Client: The target is a bacterial methylated-DNA--[protein]-cysteine S-methyltransferase: MEQTGKRAAHGPEEFYEEVYSIVRQIPPGKVLTYGAIARMMGRPRHARLVGRALWGTPSGRGIPCHRVVNSRGGTAPGWDGQRNLLENEGVPFHRNGRVVLERCLWQPDGEPPDE

The starting nanobody is: QVQLQESGGGLVQPGGSLRLSCAASGRTSRTLSTSWFRQAPGKEREFVATALWRDGDTFYADSVQGRFTVSRDNAKNTVYLQMNSLKPEDTAVYYCAILILSRSLRALTYWGQGTQVTVSS

A model of the two together, with the target as the first chain:
């Protein structure tokens, strides 16, 4: 549930909260990759650190970590339930178990237009 | 470019209520979310609540679930945090933060200056 220990207020904790704030934006039925999140943060070389932040996410914080996949559409190793969560949202999978990225990558185009 | 104005903090007795406001001005197109964080003396800043612009979804930290409600008024670019059943452990400086998507698809966070909430008899 909670992460154990304390984190420095000025370093990894701010990075983790930025990751969480972006991941919350991903709509149901859509995904992002770790690299895409890192690029949105202006830290394109830190995709692995994005993965660490999401792996340590406490449950119950409304962070849809299941909507983050690797650059090939692969789900997180050791997370057997991730696929079911994505399928319940309508995310399509290839037979090899990878997400069909071209159909569900989230395109963060900004706010919707006025009616 | 974006300015946030927080208000509504103050001193309240345990069990009481306060409503915080966070008014955003400046260039606020492409807002993704507005969030509340808090920081008590000697502690790390912690997440409290968020409201998404996309669909109006809200999320809360476990410690405030059921007691705090976030709402928004898109016409006024204002987000509210209604805090009920306040406890001494809610004492903190409360910050609002706005997440904006830039034209280069960078997610940028702007912070307010904070408003003090003190829960004490």
């Amino acid at each position: 549930m909670e992460q154990t220990g304390k984190r420095a207020a000025h370093g990894p904790e701010e990075f983790y909260e930025e990751v969480y704030s972006i991941v919350r934006q991903i709509p149901p039925g859509k995904v992002l990759t770790y690299g895409a999140i890192a690029r949105m943060m202006g830290r394109p070389r830190h995709a692995r650190l994005v993965g660490r932040a999401l792996w340590g996410t406490p449950s119950g914080r409304g962070i849809p970590c299941h909507r983050v996949v690797n650059s090939r559409g692969g789900t997180a190793p050791g997370w057997d339930g991730q696929r079911n969560l994505l399928e319940n949202e309508g995310v399509p999978f290839h037979r090899n178990g990878r997400v069909v990225l071209e159909r569900c990558l989230w395109q963060p185009d900004g706010e919707p237009p006025d009616e | 470019q974006v300015q946030l104005q927080e208000s509504g903090g103050g001193l309240v007795q345990p069990g009481g209520s306060l409503r915080l406001s966070c008014a955003a001005s400046g260039r606020t197109s492409r807002t993704l979310s507005t969030s509340w964080f808090r920081q008590a003396p000697g502690k790390e800043r912690e997440f409290v609540a968020t409201a998404l612009w996309r669909d109006g979804d809200t999320f809360y930290a476990d410690s405030v679930q059921g007691r705090f409600t976030v709402s928004r008024d898109n016409a006024k670019n204002t987000v509210y945090l209604q805090m009920n059943s306040l406890k001494p452990e809610d004492t903190a400086v409360y910050y609002c933060a706005i997440l904006i998507l830039s034209r280069s698809l960078r997610a940028l966070t702007y912070w307010g200056q904070g408003t003090q909430v003190t829960v004490s008899s």

Where do they meet?

Consultant: Numbering each chain sequentially, the nanobody covers a helical stretch of the target that includes E17, S21, I22, R24 and Q25, along with M40 and nearby loops. All three CDRs and some framework residues take part. The structures are computed, and every effect on binding is an estimate that no experiment has tested. Each candidate carries replacements in the nanobody and is compared with the template, the best design so far.

Client: In CDR1, S33 hydrogen-bonds to target Q25. What does S33E do?

Consultant: It is predicted to be beneficial and enters the template. Glutamate keeps the bond to target Q25, adds one to S21 and forms a salt bridge with R24. Its greater reach and negative charge probably suit this polar patch.

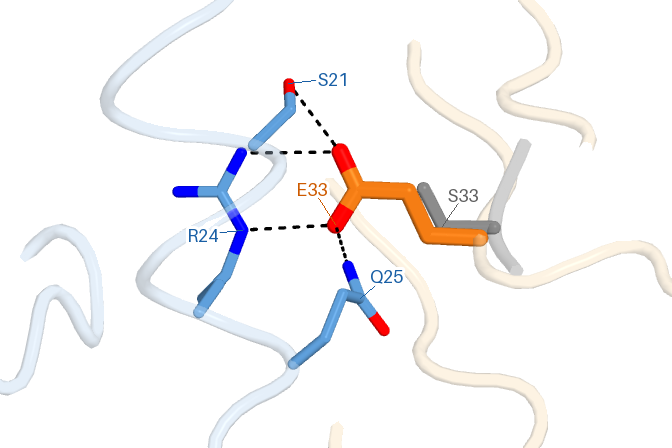
S33E beside target S21, R24 and Q25, with the old side chain gray, the new one orange and the target blue. Throughout, dashed lines are the polar contacts of just the one model drawn; the text follows the consensus of the predictions, so the two can differ.

Client: With that glutamate engaging target S21, R24 and Q25, what about E33K?

Consultant: It ranks far worse, with no reliable binding pose predicted. Lysine cannot keep the salt bridge and probably repels target R24. E33 stays.

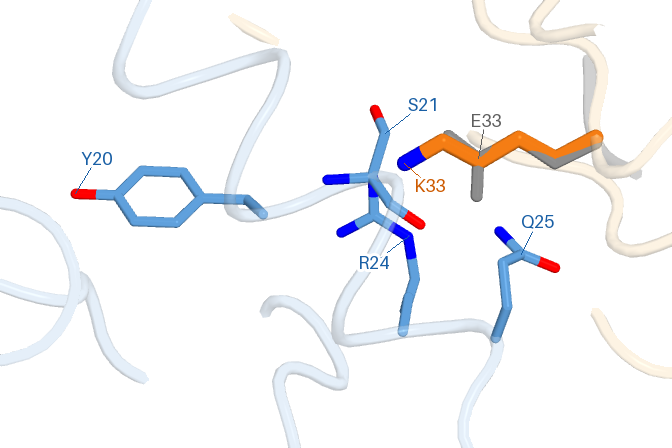
E33K with target Y20, S21, R24 and Q25.

Client: F59 in CDR2 rests against target R24, R61 and G62, while T109 in CDR3 grazes R7 and E18. How do F59E and T109I fare?

Consultant: Together they bring a large predicted loss. E59 retains only target R61, without a salt bridge, and I109 lies against E18. Losing the ring's broad contact may matter, but either replacement could be responsible.

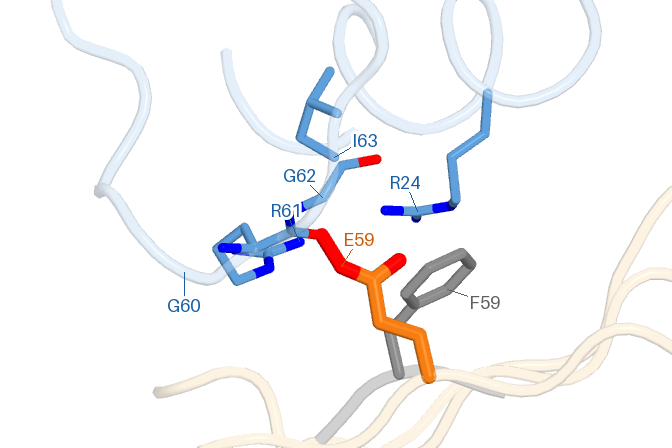
F59E near target R24, R61 and G62.

Client: Neither R103 nor Y110 in CDR3 has a lasting target contact. What follows from R103K with Y110P?

Consultant: This candidate is far inferior by the score. Neither new residue engages the target, yet the nanobody shifts, gaining some contacts while its R106 leaves target G42 and its F59 leaves R24. Proline restricts the backbone and may reshape CDR3, though its effect is not isolated.

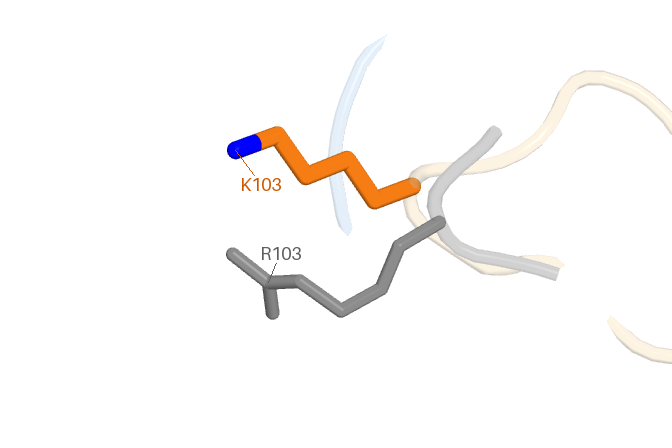
R103K, with no target residue close enough to draw.

Client: A107 in CDR3 touches target I22 and makes a backbone hydrogen bond with M40. Suppose A107F comes with F59L, replacing the ring against target R24, R61 and G62?

Consultant: The pair ranks better, and both join the template. F107 keeps the backbone bond and nestles against target I22, M40 and W106, while L59 only brushes R24 and R61. The pose adjusts, bringing binder L99 against target I22. Filling a hydrophobic pocket is a plausible reason, although the replacements share the credit.

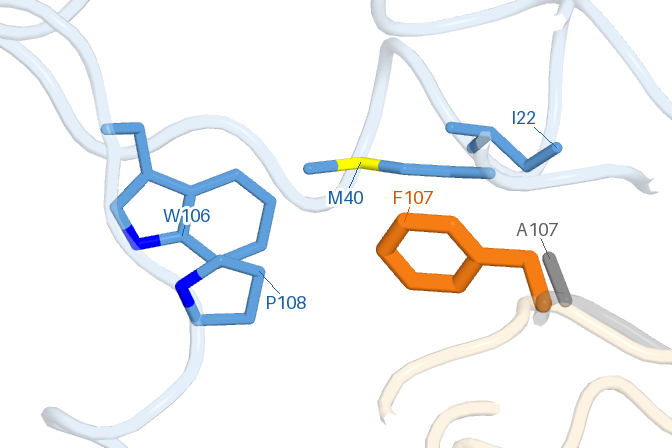
A107F among target I22, M40, W106 and P108.

Client: R54 in CDR2 now has no stable contact, and F107 sits against target I22, M40 and W106. What about R54L plus F107L?

Consultant: They are predicted to be strongly deleterious, and no dependable pose emerges. Leucine may fill the pocket less well than a ring, but removing the arginine could also contribute.

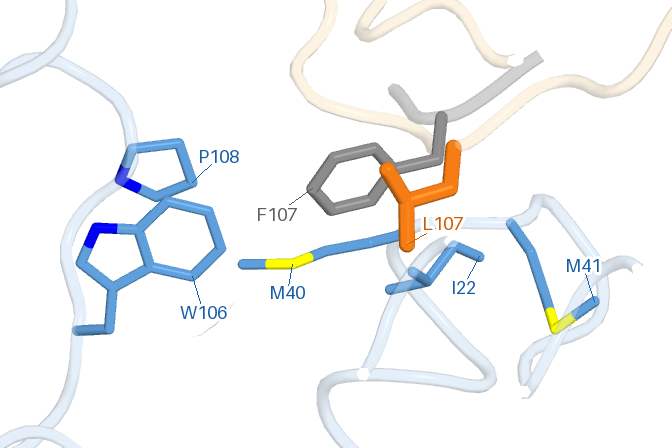
F107L with target I22, M40, M41 and W106.

Client: In CDR1, S29 skims target E115 and S35 skims R24. How does S29K with S35H compare?

Consultant: It ranks far below the template. K29 finds no regular partner, and H35 hydrogen-bonds to target S21, but the pose moves and binder L99 loses target I22. The bulkier histidine might disturb the fit by more than its bond repays.

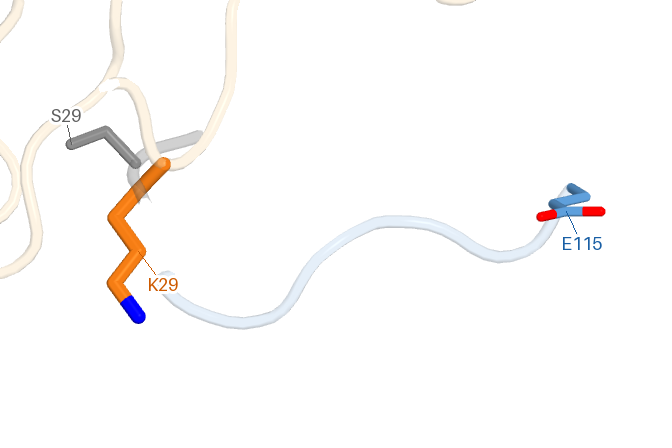
S29K near target E115.

Client: And R54Y alone, where the arginine has no consistent partner?

Consultant: That gives a predicted loss, so R54 stays. Tyrosine finds no partner either, and the pose shifts. The contacts do not explain this result.

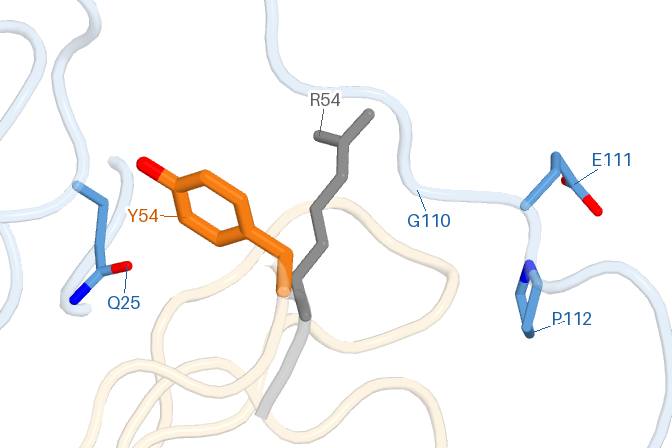
R54Y near target Q25, G110, E111 and P112.

Client: I100 and L108 in CDR3 also lack persistent target contacts. What happens with I100V and L108A?

Consultant: The candidate is superior by the score and becomes the template. V100 still has no steady contact, and A108 just reaches target E18. In the shifted pose, binder T109 hydrogen-bonds to target E18 through both backbone and side chain, taking over from binder W111, and binder R54 bonds to the backbone of target Q25. The smaller side chains may let the loop settle more favorably.

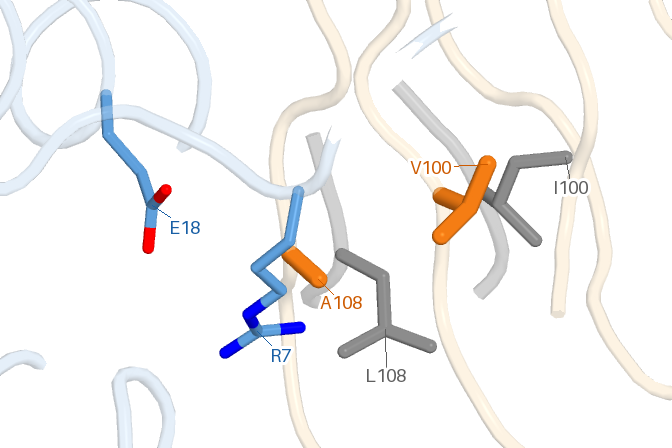
L108A and I100V, with target R7 and E18.

Client: What about F107A with A108L, changing the ring against target I22, M40 and W106 and the alanine beside E18?

Consultant: The predicted loss is large. A107 keeps target I22, M40 and the backbone bond but loses W106, and L108 has no lasting contact. The pose moves, and binder T109 loses its hydrogen bonds to target E18. Both an underfilled pocket and a displaced loop may contribute.

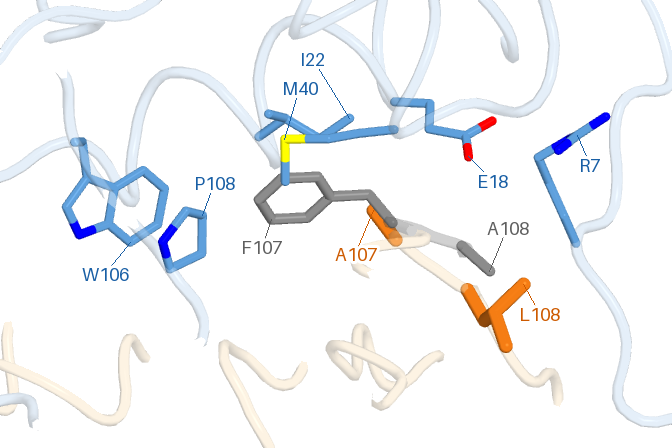
F107A and A108L with target E18, I22, M40 and W106.

Client: Suppose F107A, at that same pocket, accompanies E33G, at the glutamate bonded to target S21, R24 and Q25?

Consultant: This ranks far worse. G33 merely brushes target Q25, and A107 again misses W106. The nanobody shifts, gaining contacts through its R30 and L32 but losing others through F47, L52 and R54. Giving up both the polar network and the ring probably outweighs the additions.

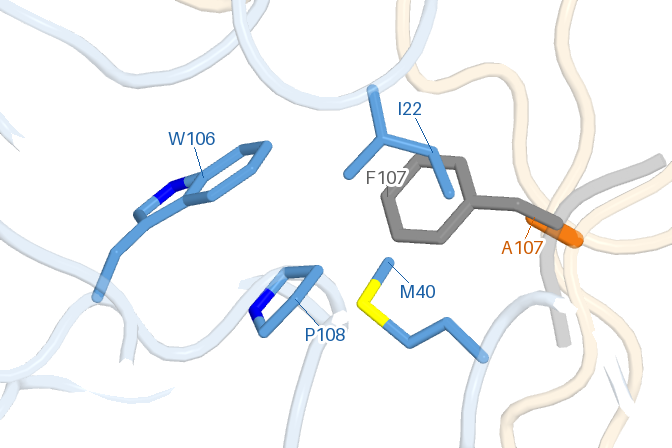
F107A with target I22, M40, W106 and P108.

Client: L32 in CDR1 leans on target Q25, and F107 still occupies its pocket. How do L32N and F107V do?

Consultant: They are predicted to be highly deleterious, leaving no trustworthy pose. Both reduce hydrophobic surface at the interface, a likely cause, though their shares are unknown.

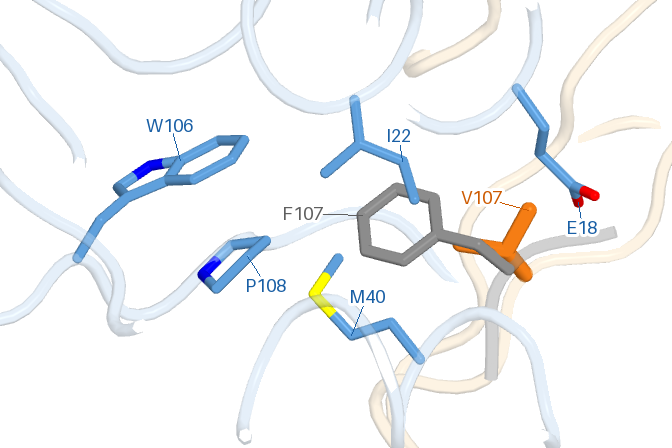
F107V with target I22, M40, W106 and P108.

Client: L59 lightly touches target R24, R61 and G62, and L105 in CDR3 grazes M40 and P108 through G110. What of L59I with L105T?

Consultant: The pair is predicted to be neutral, so the template stands. I59 rests on target R61 and T105 on P108, while binder L101 picks up target D109. These lightly engaged positions seem to tolerate modest changes.

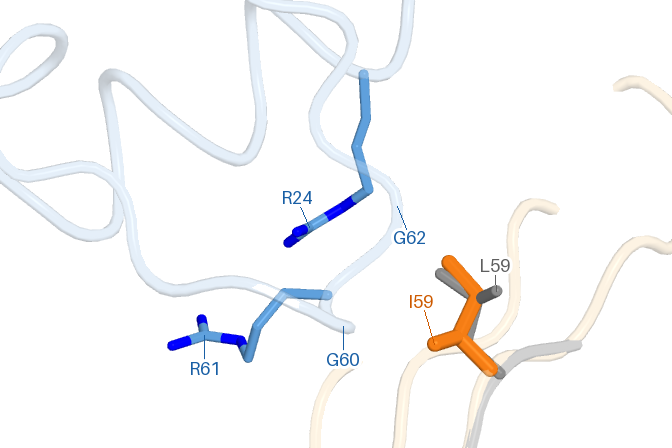
L59I near target R24, R61 and G62.

Client: W53 in CDR2 has no regular target contact. Does W53Q matter?

Consultant: It ranks about level and is not adopted. Glutamine makes no steady contact either, though neighboring binder L52 loses target R24. The tryptophan apparently contributes little to predicted binding.

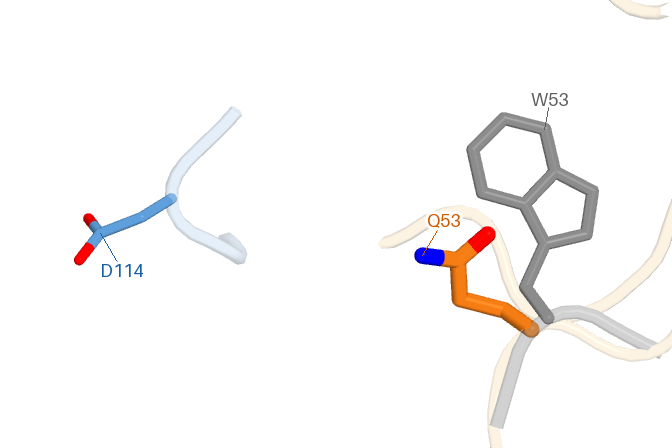
W53Q near target D114.

Client: L99 in CDR3 lies against target S21, I22 and Q25, and T109 hydrogen-bonds to E18. What about L99M and T109I?

Consultant: That candidate is far inferior by the score. M99 touches target E18 and S21 but leaves I22 and Q25. I109 still touches E18, without the hydrogen bonds. Either change could hurt, though T109I also accompanies a loss before those bonds exist, so they may not be the whole explanation.

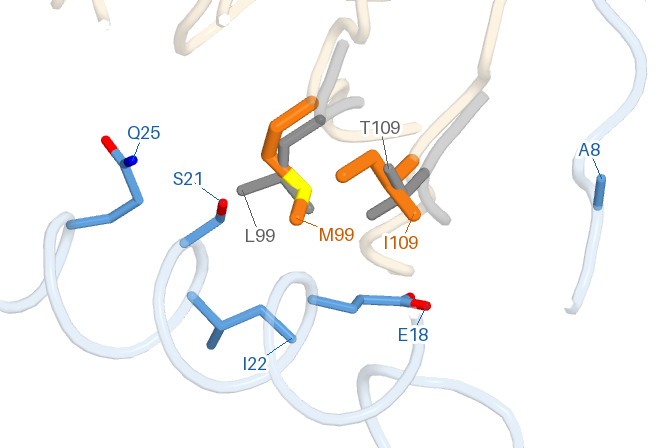
L99M and T109I with target E18, S21, I22 and Q25.

Client: How about L99I at that leucine against target S21, I22 and Q25, with L59R at the one grazing R24, R61 and G62?

Consultant: A large predicted loss results. I99 keeps target S21 and I22 but loses Q25, and binder T109 loses its backbone bond to target E18. R59 lies against target R61 and G62. Repulsion between the arginines, or isoleucine's different branching, could account for it.

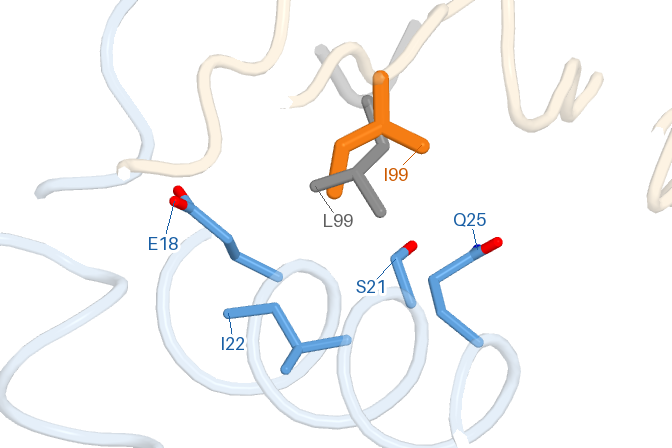
L99I with target E18, S21, I22 and Q25.

Client: Which design is best overall?

Consultant: The template carrying S33E, F59L, I100V, A107F and L108A ranks far better than the start and has a confidently predicted interface. Its sequence is: QVQLQESGGGLVQPGGSLRLSCAASGRTSRTLETSWFRQAPGKEREFVATALWRDGDTLYADSVQGRFTVSRDNAKNTVYLQMNSLKPEDTAVYYCAILVLSRSLRFATYWGQGTQVTVSS

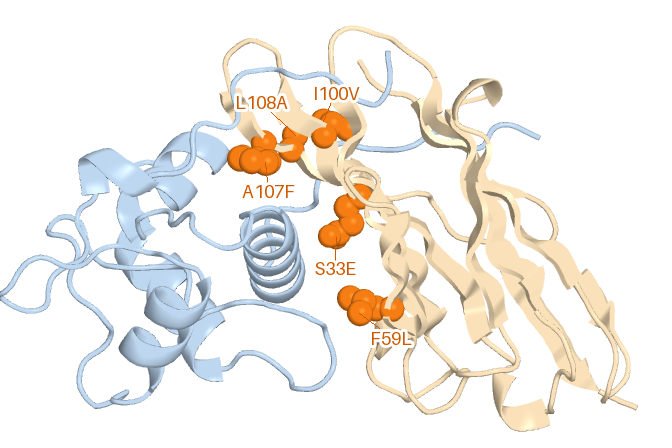
The final complex, with the target pale blue, the nanobody pale orange and the side chains that differ from the start as orange spheres.

Client: What does this target want from a binder?

Consultant: The predictions favor glutamate at binder position 33, pairing with target R24 and hydrogen-bonding to S21 and Q25. That preference has the most direct support. Mostly from paired replacements, they also favor an aromatic ring at 107 against target I22, M40 and W106, with its backbone bonded to M40, and leucines at 32 and 99 against the helix bearing Q25. Smaller side chains at 100 and 108 go with a pose in which threonine at 109 bonds to target E18. Arginine is preferred over tyrosine at 54, whereas 53 and 105 appear more tolerant.

The predictions argue against positive charge at 33 and, less certainly, against either charge at 59, a smaller side chain at 107, isoleucine at 109, histidine at 35 and proline at 110. Even positions without steady target contacts deserve care, because changing them can move the whole modeled interface.